# Nanobody mutations against a DUF5625 family protein

The target was a DUF5625 family protein from the Pseudomonas syringae group.

Target sequence: MINLTIEDDDSYAVQLDYPYVEGDSSGRKKIWVAAGGDVQKASGHWEATGAPFDIETIVLDAQSGVEIHHSSVAHPKLTSWGSGALRAEVSRLRLKEGNYKVLVRRIGSAGDLVGVKVNVSVVKAYHGK

Starting nanobody, numbered sequentially along the chain: QVQLQESGGGLVQAGGSLRLSCAASGRTDSLLIMGWFRQAPGKEREFVAAIHLYVPKTKYVDSVKGRFTISRDNSKNTVYLEMNSLKPEDTAVYYCGAARRSTPSLDPLKGYIYWGQGTQVTVSS

This is the structural model for those sequences.
Amino acid sequence: MINLTIEDDDSYAVQLDYPYVEGDSSGRKKIWVAAGGDVQKASGHWEATGAPFDIETIVLDAQSGVEIHHSSVAHPKLTSWGSGALRAEVSRLRLKEGNYKVLVRRIGSAGDLVGVKVNVSVVKAYHGK
Amino acid sequence: QVQLQESGGGLVQAGGSLRLSCAASGRTDSLLIMGWFRQAPGKEREFVAAIHLYVPKTKYVDSVKGRFTISRDNSKNTVYLEMNSLKPEDTAVYYCGAARRSTPSLDPLKGYIYWGQGTQVTVSS
């Protein structure tokens, strides 16, 4: 569960972060494979299977407890990477200035991500998307 | 995947007190609200009290305000109903319920999808 303060009305992304040690390409690749990251097939096309679980995201108003947002994503795929983390966006929503509680729940097995650190973060989304 | 188990019911004289407990087990991290309902013979199940598990919000039916207190122990996934100044009209089977969705009022019965088996409370005059 995350306590979240929003200062600007905007679009926000809820994401999973899989940290890795910078320079540890073997460790990074292990996490990439475990999270079902893109692999190039013999046809030349890239495919991603995503994580071995689904993610449910719930956002509550911190004062009233009213449910602002409730969504799920099957097998969340990696959406960005760099600076010591692989990242998978699991939800996107508009939020007004205010205080919220963000609940992120794994549904299913961690699979090969057992023992891998997983963090949750909330960031402003890019407007051109 | 959530199991609820009530305890603490019994027979008490009017003016007396009881404390009901509801222990939740299984996938309890999915719950947002827990509450108490009661059903007397020949009557429909009615809302008594509810508590939100993530914000400091409770609700009571008017007939129990000032007499009943709902509380929780998050470390044990347990919700309590402390019942004071009991009256014969409080006699009923008390059911613990739990919901995965949050509504503005906490009391709509249809939102509660997990239920215990109930515990009898009898208040004698």

All structures and binding effects described here were predicted by computation, not measured.

## 1. Arg101 to Tyr

Binder Arg101, in CDR3, lay against target Glu67 and His70, forming a salt bridge with the first and a hydrogen bond with the second. The Tyr variant's predicted grip on the target was looser than before, and the starting design remained the incumbent. The variant could not be placed reliably on the target. Tyrosine cannot form the salt bridge, which probably contributed.

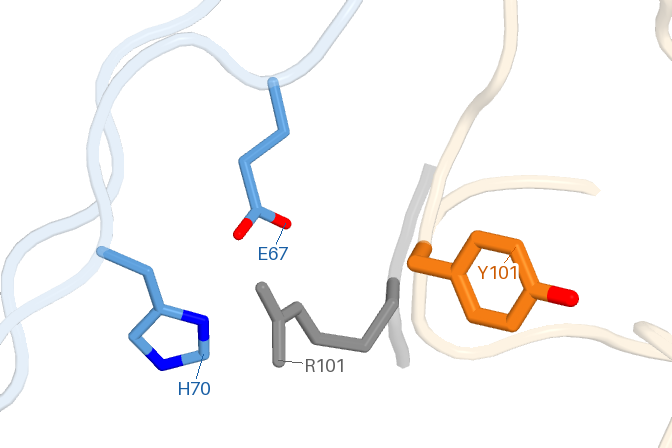
Arg101 to Tyr beside target Glu67 and His70, with the old side chain gray, the new one orange and target residues blue. Each close-up shows one of several predicted models, with close polar atoms joined by dashes; only those that persist from model to model count as bonds in the text.

## 2. Leu32 to Phe, Val55 to Ala, Arg101 to Lys

Binder Leu32 (CDR1) touched target Leu60, Val55 (CDR2) rested on target Ala62, Gly65 and Lys101, and Arg101 held target Glu67 and His70. Once these mutations were introduced, the nanobody became a weaker predicted binder. Its position was uncertain, and blame could not be divided among the added ring, the smaller hydrophobic side chain and the altered cation.

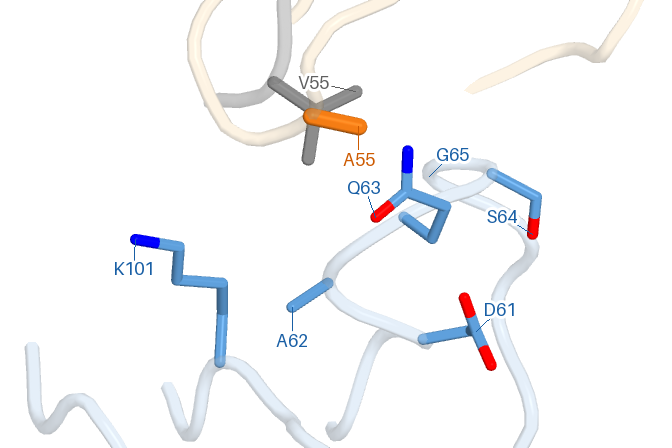
Val55 to Ala, with target Asp61 through Gly65 and Lys101.

## 3. Leu32 to Tyr, Lys57 to Gln, Ser102 to Asp

Binder Leu32 contacted target Leu60, while Lys57 (CDR2) and Ser102 (CDR3) hydrogen-bonded to the target backbone at Ser64 and Gly65, respectively. In the prediction, the combination disfavored complex formation. No dependable pose emerged. Aspartate near target Glu67 may have been repelled, although no mutation was isolated.

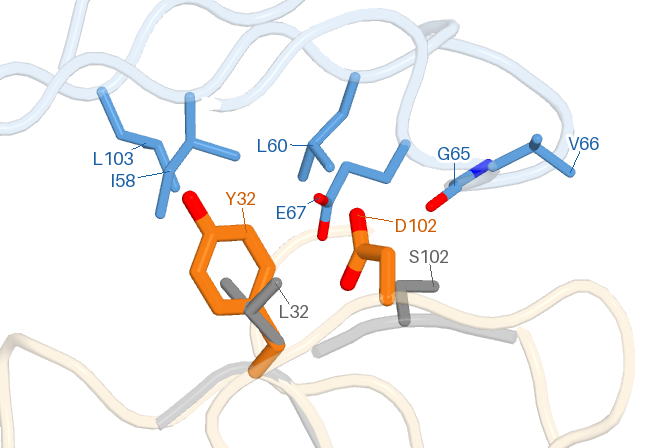
Leu32 to Tyr and Ser102 to Asp, overlaid on the earlier design's pose, with target Ile58, Leu60, Gly65, Val66, Glu67 and Leu103.

## 4. Arg27 to Trp

Binder Arg27, in CDR1, hydrogen-bonded to the backbone of target Arg106 and sat near the like charge of target Arg105. The predicted verdict was an equivalent binder, and the incumbent stayed. Trp27 made no lasting contact. Losing the hydrogen bond may have been offset by relief from repulsion, or the position may simply have mattered little.

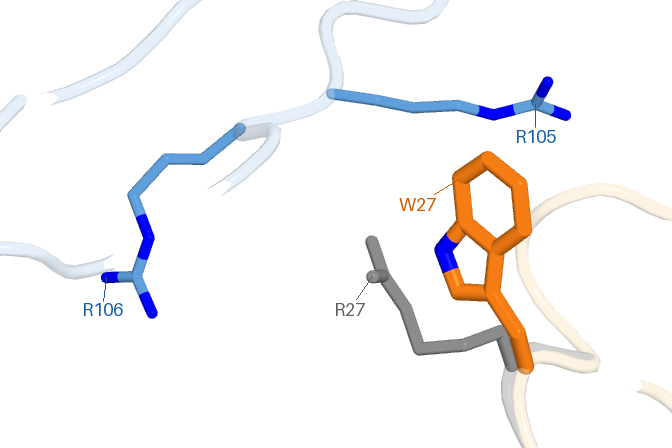
Arg27 to Trp, with target Arg105 and Arg106.

## 5. Ser30 to Asn, Ser102 to Ala, Pro104 to Ala

Binder Ser30 (CDR1) lay against target Arg105, Ser102 bonded to the backbone of target Gly65, and Pro104 (CDR3) grazed target Val66. The computed outcome was a gain in binding, and this variant became the incumbent.

Ala102 formed a backbone-to-backbone hydrogen bond with target Glu67. Asn30 and Ala104 made only marginal contacts, and binder Arg27 lost its bond to target Arg106. The new backbone pairing may have helped, but no single mutation could be credited.

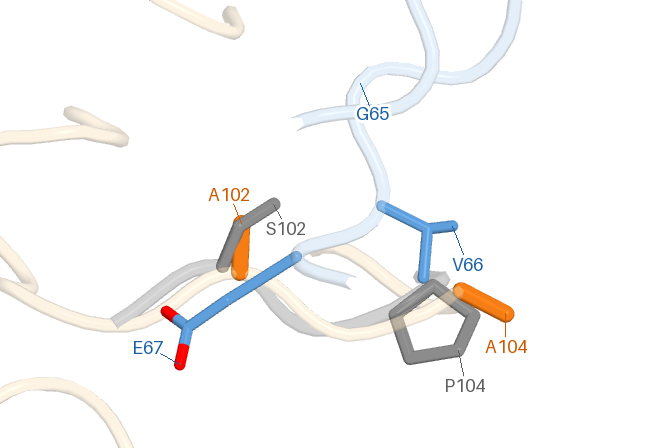
Ser102 to Ala and Pro104 to Ala, with target Gly65, Val66 and Glu67.

## 6. Arg27 to Val, Arg101 to Lys, Ala102 to Pro

Binder Arg27 now only brushed target Ile107, Arg101 engaged target Glu67 and His70, and Ala102 paired with that glutamate's backbone. The variant's modelled grip was looser than the incumbent's. Its placement was unreliable. Proline has no backbone NH to donate, and lysine offers fewer hydrogen bonds than arginine, so either could have contributed.

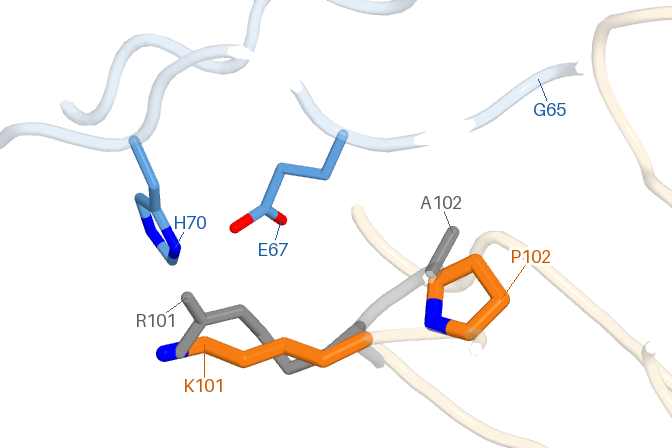
Arg101 to Lys and Ala102 to Pro, with target Gly65, Glu67 and His70.

## 7. Asn30 to Arg

Binder Asn30 made only glancing contact with target Arg105. With arginine introduced, the nanobody was predicted to bind neither more tightly nor more weakly, and the mutation was not kept. Arg30 gained a salt bridge with target Glu56 and packed against target Ile107. Bringing another positive charge near target Arg105 may have cancelled those benefits.

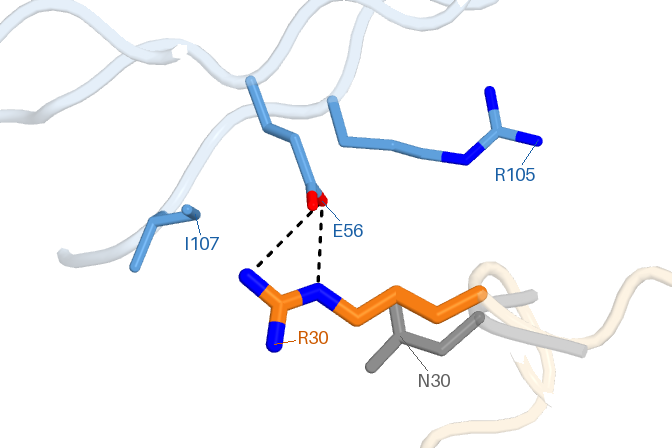
Asn30 to Arg, with target Glu56, Arg105 and Ile107.

## 8. Leu32 to Ile

In the incumbent, binder Leu32 only skimmed target Leu60, Glu67, Leu103 and Arg105. The mutation was predicted to favor complex formation and was carried forward.

Ile32 settled against Ile58, Leu60 and Leu103, a hydrophobic patch on the target's strands that its β-branched shape apparently fitted better. Binder Arg27 regained its bond to target Arg106, Asn30 gained a backbone hydrogen bond with target Arg105, and Tyr54 (CDR2) reached target Lys101. Binder Ala102 lost its backbone pairing.

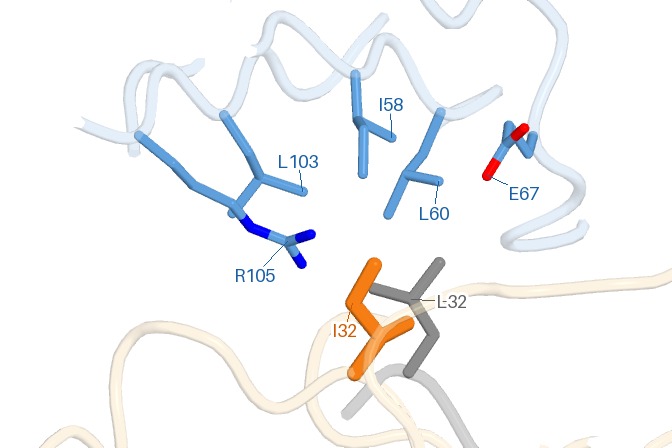
Leu32 to Ile, with target Ile58, Leu60, Glu67, Leu103 and Arg105.

## 9. Ile32 to Tyr

Binder Ile32 covered target Ile58, Leu60 and Leu103. The predicted verdict on tyrosine was a severely impaired binder. The variant had no trustworthy pose, suggesting that a large ring with a polar tip did not suit this patch. Both earlier variants with an aromatic residue here had also lost ground, though each carried other mutations.

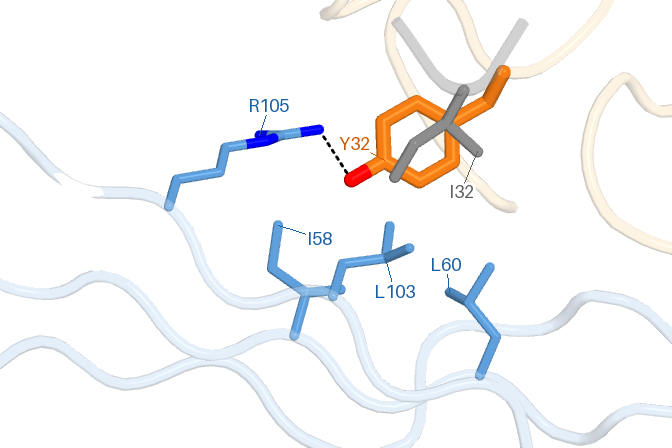
Ile32 to Tyr, with target Ile58, Leu60, Leu103 and Arg105.

## 10. His52 to Ser

Binder His52, in CDR2, lay against Gly65 in a target loop and hydrogen-bonded to its backbone. The outcome was a large predicted loss of binding. The complex could not be modelled with confidence. Glycine leaves the backbone accessible, and serine was probably too short to cover it and bond to it as histidine had.

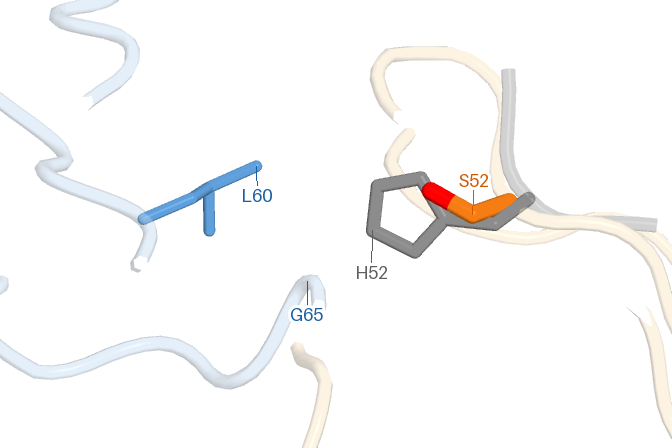
His52 to Ser, with target Leu60 and Gly65.

## 11. His52 to Phe, Arg100 to Glu, Ala102 to Ser

Binder His52 held target Gly65. Arg100 (CDR3) formed a salt bridge with target Glu56 and a backbone hydrogen bond with target Arg105, whose like charge was close. Ala102 lightly touched target Leu60, Gly65 and Glu67. The variant's predicted grip was far looser than before.

The pose shifted, and binder Tyr54 lost contact with target Leu60 and Lys101. Phe52 still covered target Gly65 but without the hydrogen bond, and Glu100 kept the backbone bond but not the salt bridge. These losses plausibly outweighed the new bonds from Ser102 to the target backbone at Gly65 and Glu67.

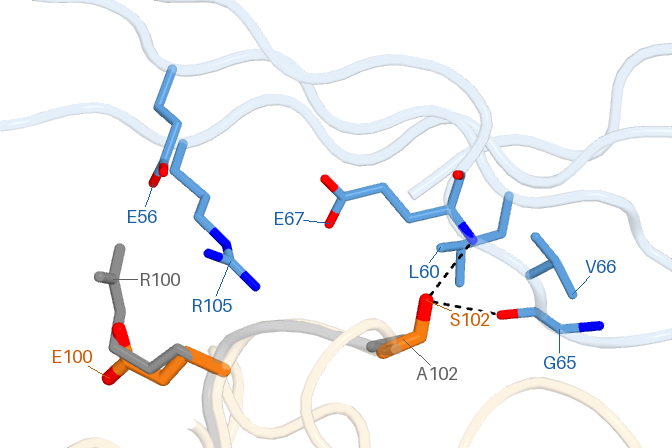
Arg100 to Glu and Ala102 to Ser, with target Glu56, Leu60, Gly65, Val66, Glu67 and Arg105.

## 12. Arg101 to Ser

Binder Arg101 lay across target Glu67 and His70, with a salt bridge to the glutamate. Once serine was introduced, the nanobody became a weaker binder in the prediction.

Ser101 had no persistent contact. Binder Ala102 recovered its backbone pairing, but Ile32 lost target Ile58, Tyr54 lost target Lys101, and Arg100 lost its bond to target Arg105. The arginine's reach and charge apparently helped seat the wider interface.

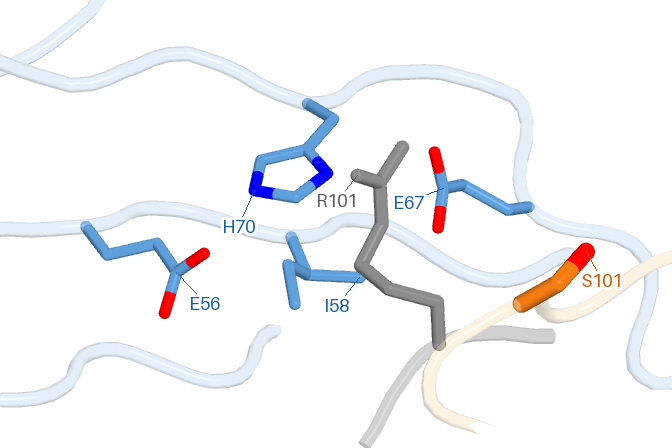
Arg101 to Ser, with target Glu56, Ile58, Glu67 and His70.

## 13. Ser105 to Pro

Binder Ser105, in CDR3, had no consistent contact with the target. Proline was predicted to favor complex formation, and the variant became the incumbent. Pro105 packed against target Val66, and binder Ala102 again paired with the backbone of target Glu67. The ring supplied a nonpolar contact and may also have stiffened CDR3 in a suitable shape.

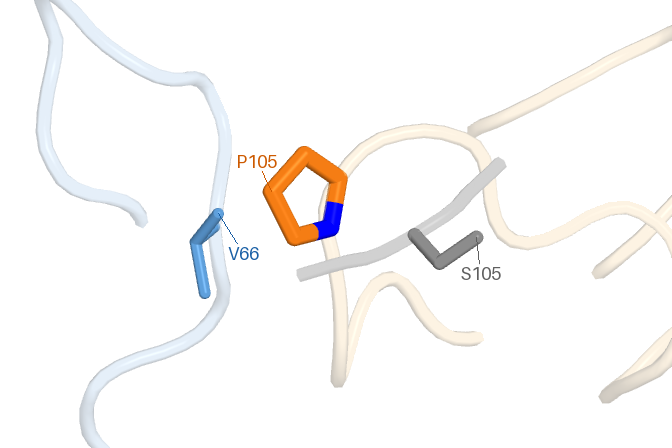
Binder Ser105 to Pro, with target Val66.

## 14. Ile32 to Leu, Ala104 to Pro

These mutations restored two starting residues. Binder Ile32 had contacted target Ile58, Leu60 and Leu103, while Ala104 had grazed target Val66. The computed verdict was an impaired binder.

Leu32 reached only Ile58 and Leu60, and Pro104 made no stable contact. Binder Ala102 still bonded to target Glu67 through its own backbone, but the backbone-to-backbone pairing disappeared. The poorer coverage of the patch agreed with step 8, although Pro104 may have shared the cost.

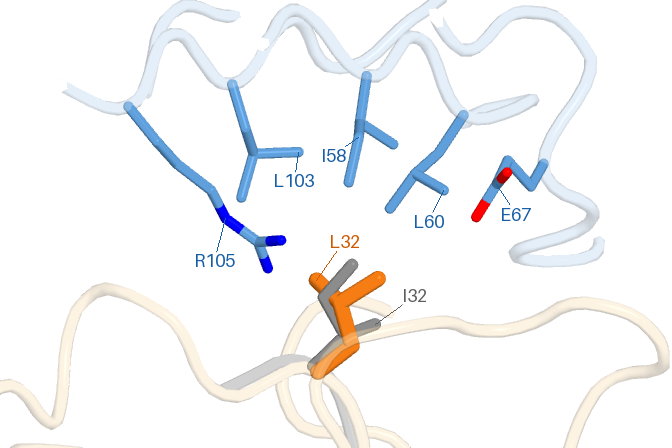
Ile32 to Leu, with target Ile58, Leu60, Glu67, Leu103 and Arg105.

## 15. Asn30 to Trp, Leu109 to Arg

Binder Asn30 rested on target Arg105 and bonded to it through the backbone, while Leu109 (CDR3) had no regular target contact. The outcome was a predicted gain in binding, and both mutations entered the incumbent.

Trp30 kept those interactions and added packing against target Ile107, and binder Ala102 gained a further bond to target Glu67. A broad, uncharged indole plausibly suited the neighboring arginine and isoleucine. Arg109 made no lasting contact, but an indirect contribution could not be excluded.

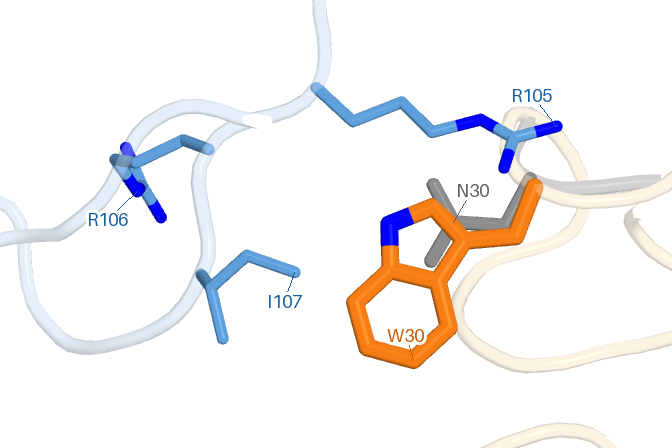
Asn30 to Trp, with target Arg105, Arg106 and Ile107.

## 16. Arg27 to Gly, Asp29 to Glu, Arg101 to Tyr

Binder Arg27 bonded to the backbone of target Arg106, Asp29 (CDR1) brushed target Arg105, and Arg101 held target Glu67 and His70. The variant's modelled grip was much looser than the incumbent's.

Gly27 lost contact, while Glu29 gained packing and a backbone hydrogen bond with target Arg105. Tyr101 lay against target Glu67 and His70 without the salt bridge or hydrogen bond. Binder Trp30 reached target Glu56 but lost its backbone bond, and Ile32 lost target Ile58 and Leu103. Step 1 suggested that Tyr101 bore part of the cost.

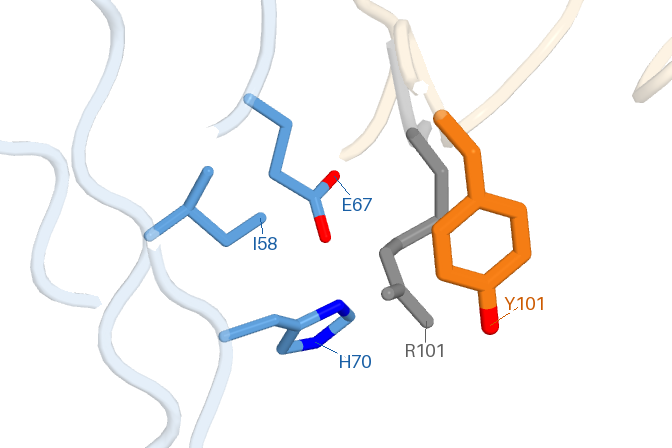
Arg101 to Tyr, with target Ile58, Glu67 and His70.

## Final design

The best design came from step 15 and differed from the start by Trp30, Ile32, Ala102, Ala104, Pro105 and Arg109. Its interface was modelled with confidence, and its predicted binding was far better than the starting design's.

Final sequence: QVQLQESGGGLVQAGGSLRLSCAASGRTDWLIIMGWFRQAPGKEREFVAAIHLYVPKTKYVDSVKGRFTISRDNSKNTVYLEMNSLKPEDTAVYYCGAARRATAPLDPRKGYIYWGQGTQVTVSS

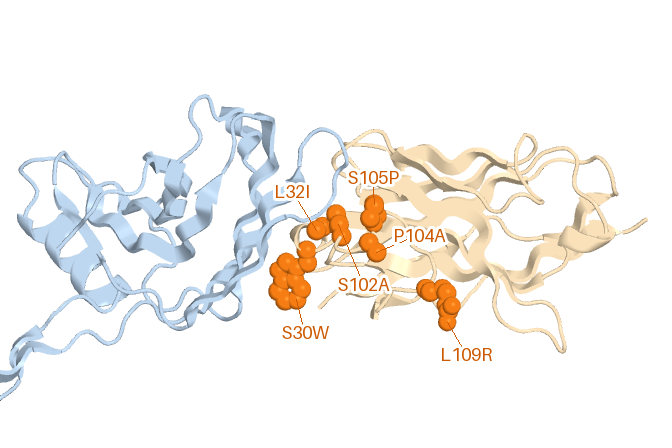
The whole final complex, with the target pale blue, the binder pale orange and side chains that differ from the start as orange spheres.

## What the target favored

On the target's strands, the predictions favored binder Ile32 over leucine or tyrosine against Ile58, Leu60 and Leu103. Trp30 covered target Arg105 and Ile107 in the best design, whereas arginine there brought no benefit.

Along the target's loop, they favored the hydrogen-bonding ring of binder His52 at Gly65 and Pro105 against Val66. Binder Ala102 provided backbone pairing with target Glu67, and the unchanged Tyr54 and Val55 added packing.

Binder Arg101 was preferred opposite target Glu67 and His70, and every variant lacking it was predicted to bind more weakly. Arg100 paired with target Glu56 but was never tested alone, while Arg27 appeared dispensable in the starting design. The predictions argued against aromatic rings at binder position 32, removing His52's hydrogen bond and giving up the charge at position 101.